# Minibinder design against a Collimonas DUF1090 protein

The target was a DUF1090 domain-containing protein from Collimonas, or possibly one domain of it.

Target sequence: MLIAGHAYADTVNCATKANQIQTQIDFAKKAGNINQVAGLEKALKETQQHCTDARQTQRAEEEVRKKQADVDEARQDISKAETKLREAQANGNTKKIEKAQKKLTEKQADLQEEREELRAAQADLSALKN

Starting binder sequence: GELSRKERKARLRASLARLRSILSRLLEADPIRAAEIMIEVSPSLLAAVQDSALLSHEARELYQRVMRVGKEKLEEREEERRRREEGGEGED

All structures and binding effects described here were computed, and none was measured.

Candidate 1. Lys9Arg + Lys71Met came out ahead of the starting design in the prediction and became the running best. In the binder's first helix, Arg9 kept lysine's salt bridges to target Glu113 and Glu117 and added one to Glu114, although it lay near the target's positively charged Lys67. In the third helix, Lys71 had rested against target Phe27, whereas Met71 also reached Asp26 and Lys30. An uncharged side chain plausibly suited a site beside an aromatic ring and a lysine.

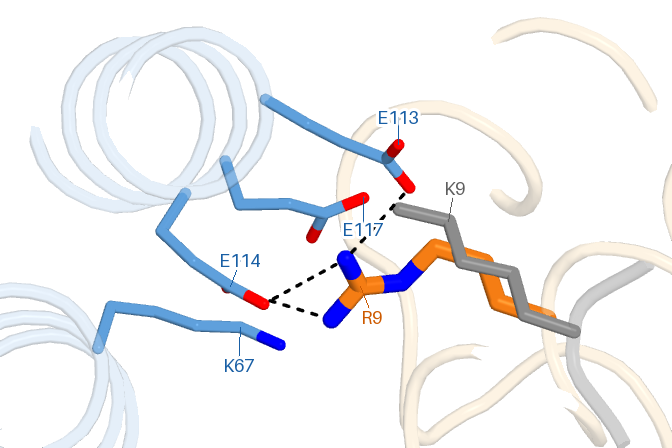
Lys9Arg with target Lys67, Glu113, Glu114 and Glu117, showing the old side chain in gray, the new one in orange and target residues in blue. Dashes in these pictures mark polar contacts in a single prediction; only those that persist from model to model count as bonds in the text.

Candidate 2. Glu36Tyr + Ile39Trp was predicted to bind more weakly than the running best. In the second helix, Tyr36 kept the contact with target Phe27 and added Asn33. Trp39 still touched target Gln24 but exchanged Phe27 for Ala28, Asn33 and Gln36. The two rings may have crowded this patch, though their effects could not be separated.

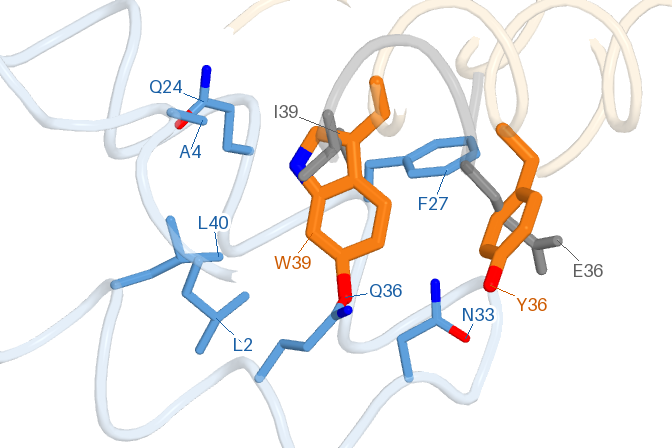
Glu36Tyr + Ile39Trp near target Gln24, Phe27, Asn33, Gln36 and Leu40.

Candidate 3. Ile37Val ranked about level with the running best and was not kept. Neither side chain at this second-helix position made a steady contact with the target, so removing a methyl group probably mattered little.

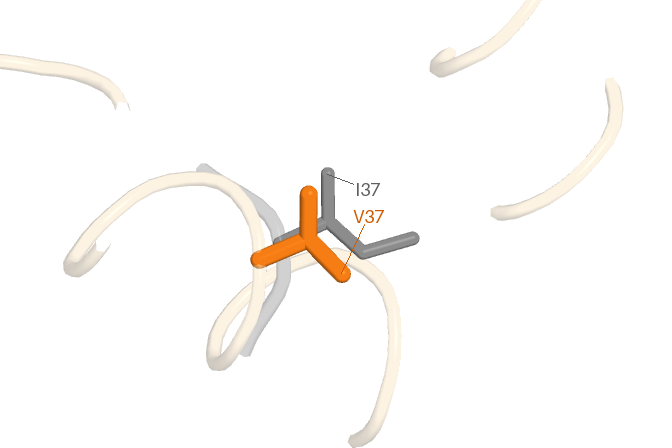
Ile37Val, with no target residue close enough to draw.

Candidate 4. Arg9Lys left predicted binding essentially unchanged, and Arg9 stayed. Lysine gave up the salt bridge to target Glu114 but held those to Glu113 and Glu117, so either positive side chain seemed adequate. Because this candidate differed from the start only by Lys71Met, it pointed to Met71 as the main source of the earlier gain.

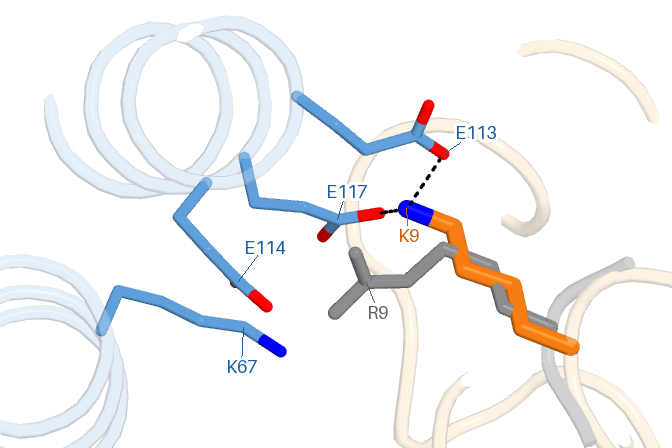
Arg9Lys beside target Lys67, Glu113, Glu114 and Glu117.

Candidate 5. Leu54Phe came out even with the running best and was set aside. Near the start of the third helix, leucine had lain against target Glu116, Glu117 and Ala120. Phenylalanine packed against Glu116 alone, with a backbone hydrogen bond to Glu117. New contacts from binder Ala53 to target Ala121 and binder Arg60 to target Asp124 brought no net benefit.

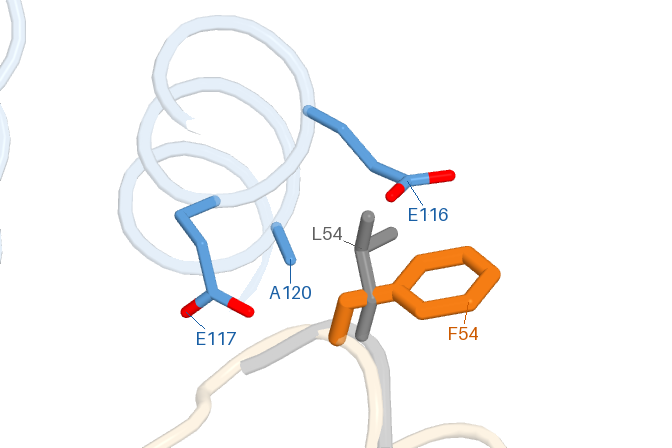
Leu54Phe with target Glu116, Glu117 and Ala120.

Candidate 6. Arg60His made no clear difference to the ranking and was dropped. This third-helix position exchanged a contact with target Val12 for one with Tyr8, which also gained a hydrogen bond from binder Ser42. Both target residues lay in a loop region, which may have accommodated either arrangement.

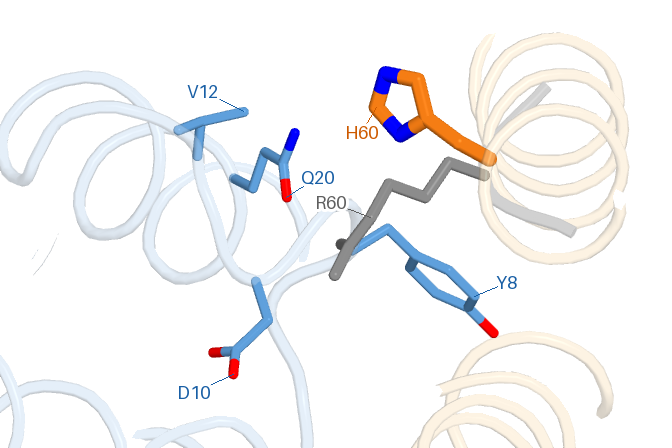
Arg60His among target Tyr8, Asp10, Val12 and Gln20.

Candidate 7. Gly70Phe fell far behind the running best in the prediction. Gly70, in the third helix, had only grazed target Phe27. The new ring pressed against it, but binder Ile39 lost target Gln24, Arg5 lost its packing against target Asp70, and Tyr63 lost a hydrogen bond to the backbone of target Gln20. The absence of a side chain had probably let the binder sit close to Phe27.

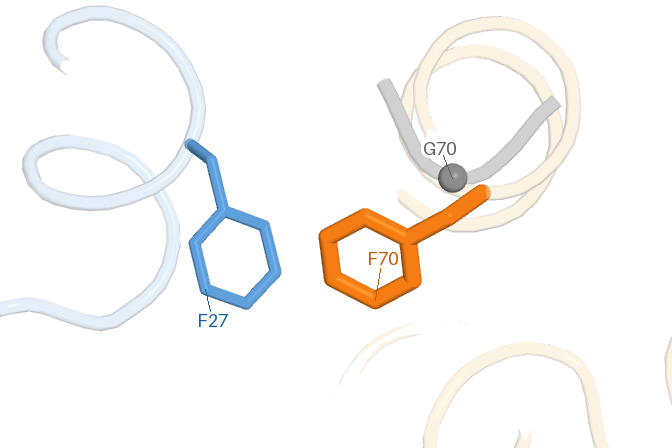
Gly70Phe next to target Phe27.

Candidate 8. Leu46Gly ranked much the same as the running best and was not adopted. Removing this second-helix side chain nearly eliminated its contact with target Tyr8. Binder Ser42 and Leu45 engaged the tyrosine instead, which may have compensated.

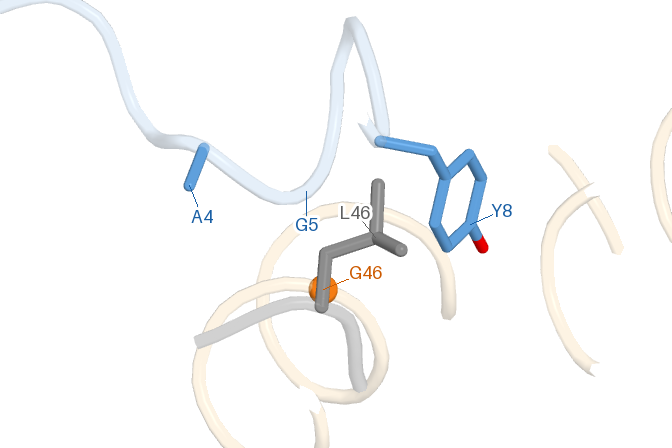
Leu46Gly near target Ala4, Gly5 and Tyr8.

Candidate 9. Leu74Lys was predicted to bind far more weakly. Leucine in the third helix had covered target Phe27, Lys30 and Ala31. Lysine lost Ala31, and nearby binder Met71 lost target Asp26 and Lys30. A positive charge probably fitted poorly on this largely nonpolar patch, particularly beside the target's own lysine.

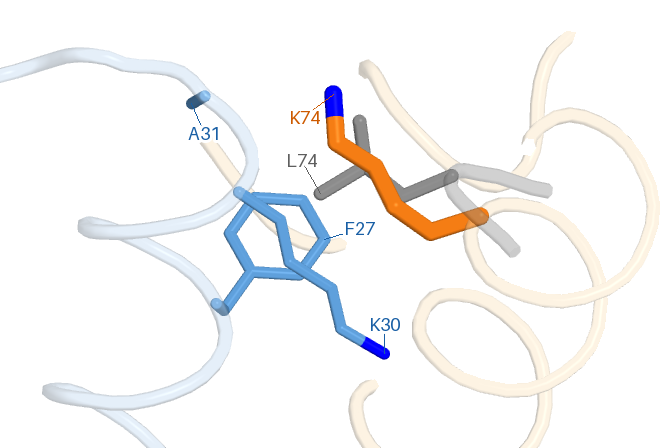
Leu74Lys with target Phe27, Lys30 and Ala31.

Candidate 10. Ile39Ser + Leu46Phe ranked lower than the running best. Ile39 had packed against target Gln24 and Phe27, while the small, polar serine hardly reached Phe27. Phe46 met target Tyr8 as leucine had. Lost packing at position 39 was the likelier cause, although neither change was tested alone.

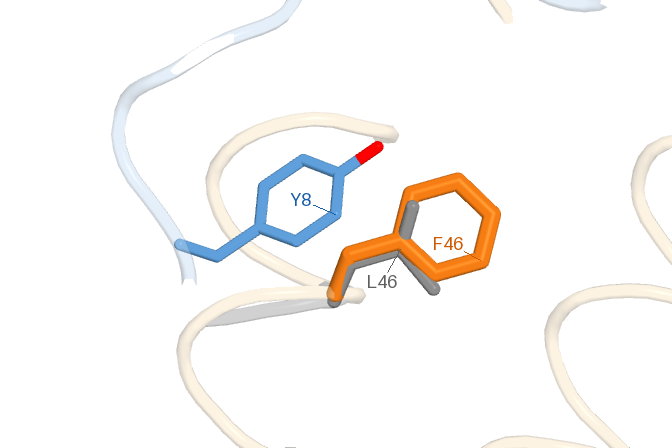
Leu46Phe beside target Tyr8.

Candidate 11. Leu54Ser neither gained nor lost appreciably in the prediction, so leucine remained. Serine gave up the packing against target Glu116, Glu117 and Ala120 but hydrogen-bonded to Glu117 through both side chain and backbone. Polar contacts apparently could substitute for packing on this acidic surface.

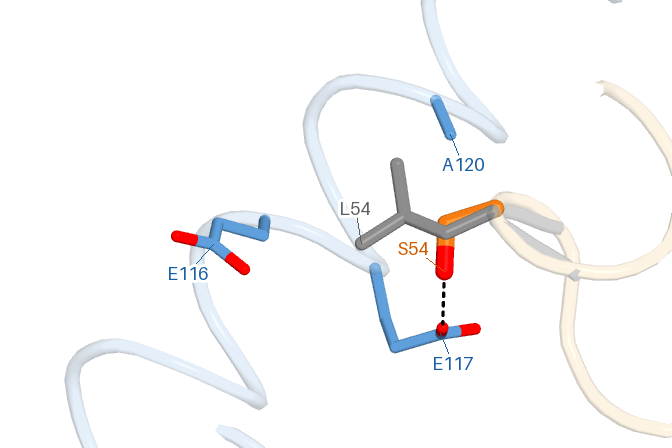
Leu54Ser with target Glu116, Glu117 and Ala120.

Candidate 12. Gln50Trp was predicted to bind about as tightly as the running best and was not retained. From the loop between the second and third helices, glutamine had touched target Tyr8 and hydrogen-bonded to the backbone of Ala9. Tryptophan lost that bond and spread over Ile3, His6 and Tyr8, while binder Leu46 lost Tyr8. The gains and losses may have cancelled.

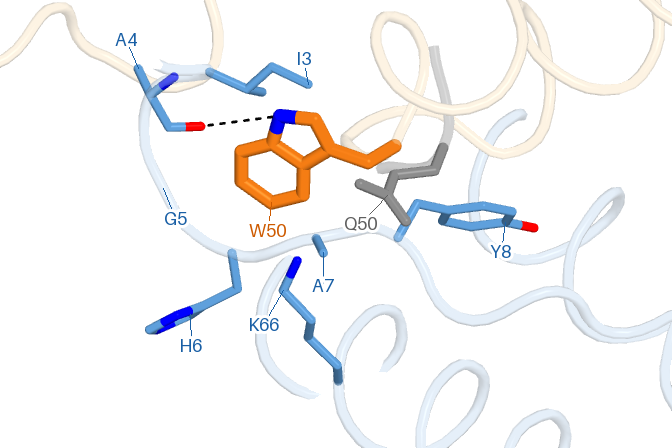
Gln50Trp near target Ile3, His6, Tyr8 and Lys66.

Candidate 13. Leu54Val ranked higher and became the running best. The shorter valine kept the packing against target Glu116 and Glu117, lost Ala120 and made a backbone hydrogen bond to Glu117, while binder Ala53 reached target Ala121. Those two additions had also appeared with phenylalanine and serine, so they did not explain the gain alone. Valine may have helped by allowing them while still packing against both glutamates.

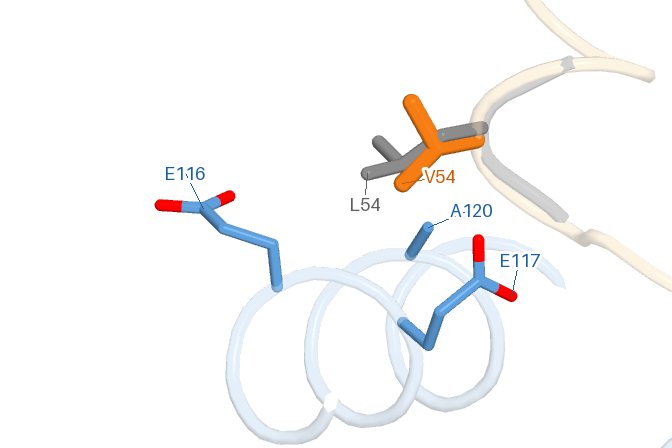
Leu54Val with target Glu116, Glu117 and Ala120.

Candidate 14. Glu78Asn came out level with the new running best and was not kept. Farther along the third helix, a salt bridge to target Lys30 became a hydrogen bond to that residue's backbone. The charge pair appeared to be replaceable.

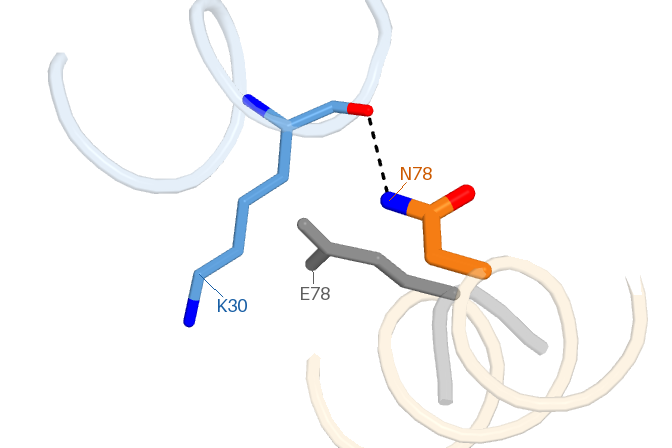
Glu78Asn beside target Lys30.

Candidate 15. Arg60Thr barely moved the ranking, and arginine stayed. Like histidine, threonine touched target Tyr8 in place of Val12. Binder Ser42 gained contact with Tyr8 as binder Gln50 lost it, again suggesting that contacts with this loop were interchangeable.

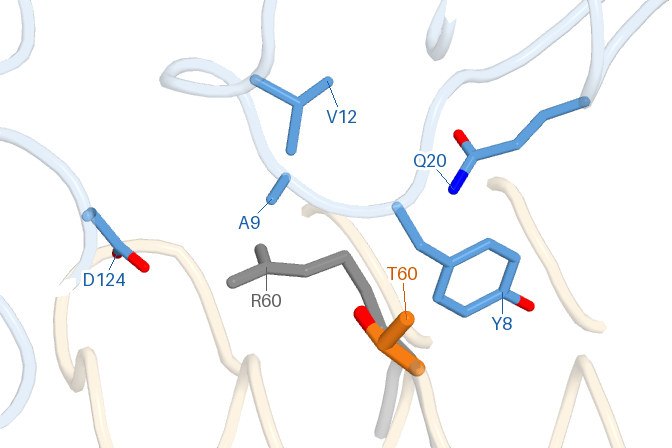
Arg60Thr among target Tyr8, Ala9, Val12, Gln20 and Asp124.

Candidate 16. Asp51Ser had no evident effect on predicted binding and was passed over. Both versions of this loop residue made a backbone hydrogen bond to target Lys67, an interaction that did not require the aspartate's charge.

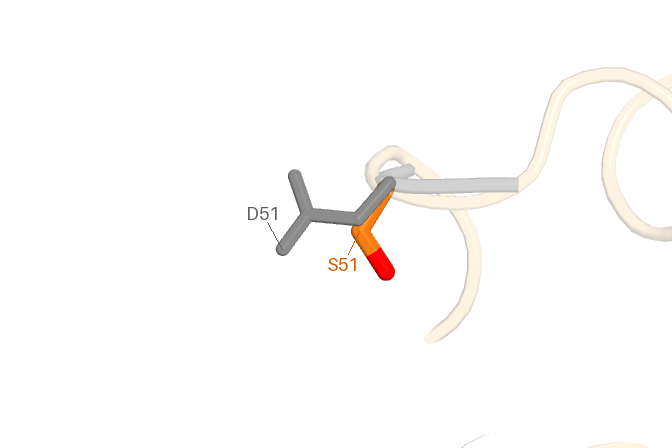
Asp51Ser, with no target residue near enough to be shown.

Candidate 17. Ala53Arg + Gly70Leu ranked far lower than the running best. At the start of the third helix, Arg53 kept alanine's contacts and added salt bridges to target Glu63 and Asp124, while Leu70 pressed against target Phe27. Binder Arg9 lost its salt bridge to target Glu117, and Ile39 again lost target Gln24. The resemblance to Gly70Phe suggested crowding at position 70, but Arg53 was never tested separately.

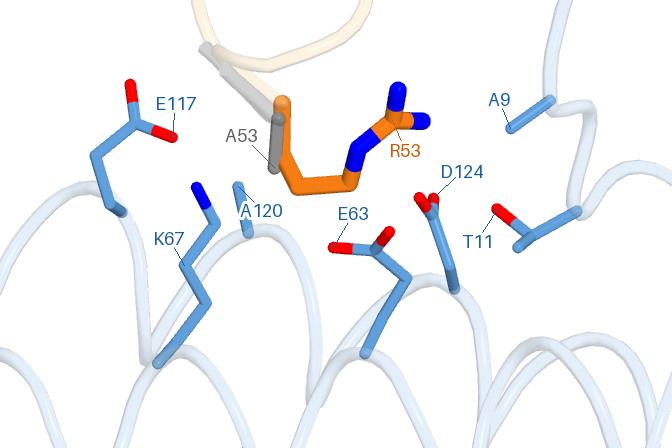
Ala53Arg with nearby target residues, including Glu63, Glu117, Ala120 and Asp124.

Candidate 18. Tyr63Arg was predicted to bind more tightly and took over as the running best. In the third helix, arginine stayed against target Gln20 but lost tyrosine's hydrogen bonds to Gln24 and the Gln20 backbone. Binder Ile32 gained contact with target Phe27, and Met67 with target Gln24. A flexible side chain may have let these neighbors settle closer, although its own contacts did not account for the improvement.

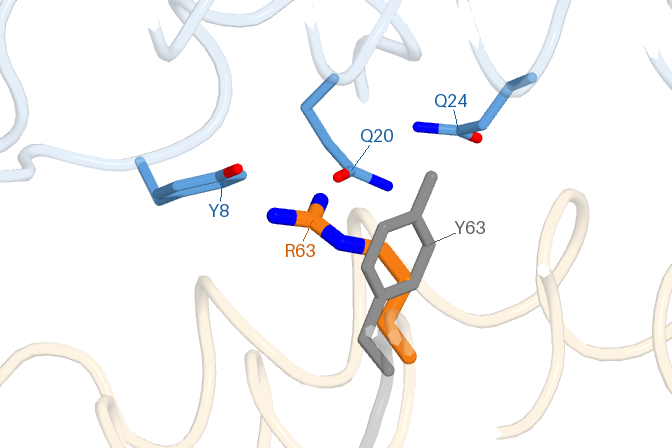
Tyr63Arg near target Tyr8, Gln20 and Gln24.

Candidate 19. Gly70Tyr came out far behind in the prediction. The ring packed against target Phe27, but binder Ile32 lost that residue, Glu36 lost a backbone hydrogen bond to target Gln36, and Arg9 lost its salt bridge to target Glu117. As with phenylalanine, added bulk seemed to disturb the fit well beyond position 70.

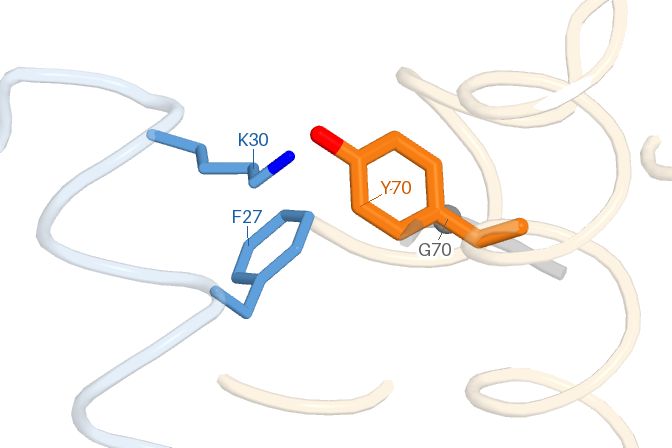
Gly70Tyr beside target Phe27 and Lys30.

The best design overall was candidate 18, carrying Lys9Arg + Leu54Val + Tyr63Arg + Lys71Met. It ranked far higher than the start, and its interface was predicted with confidence.

Final binder sequence: GELSRKERRARLRASLARLRSILSRLLEADPIRAAEIMIEVSPSLLAAVQDSAVLSHEARELRQRVMRVGMEKLEEREEERRRREEGGEGED

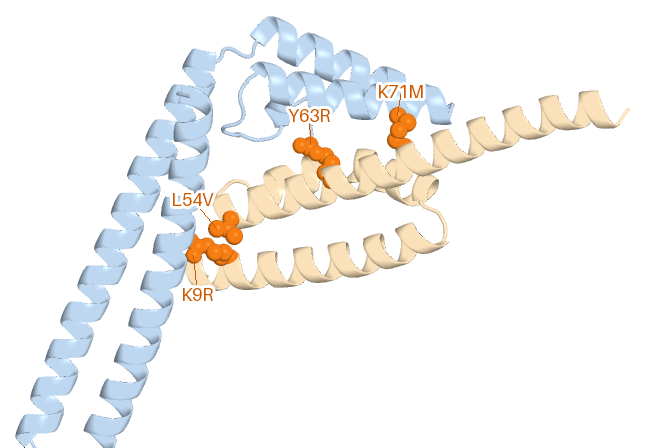
The whole final complex, with the target pale blue, the binder pale orange and side chains that differ from the start as orange spheres.

The predictions favored a close, mostly nonpolar fit around target Phe27, supplied by binder Ile32, Ala35, Ile39, Met67, Met71 and Leu74. Uncharged, hydrophobic side chains did better than lysine at positions 71 and 74. Position 70 was best left as glycine, since every candidate with bulk there fell far behind. Isoleucine seemed worth keeping at 39, although its replacements came only in paired changes. Nearby, arginine was preferred to tyrosine at 63, against target Gln20.

On the target's acidic surface, the modelled interface paired binder Arg5, Lys6, Arg9 and Arg13 with a patch that included Asp110, Glu113, Glu114 and Glu117. Either arginine or lysine served at position 9, and compact valine was the favored choice at 54. The changes tried singly at binder positions 37, 46, 50, 51, 60 and 78 made little difference. Above all, the predictions favored keeping bulk out of position 70 and positive charge out of position 74.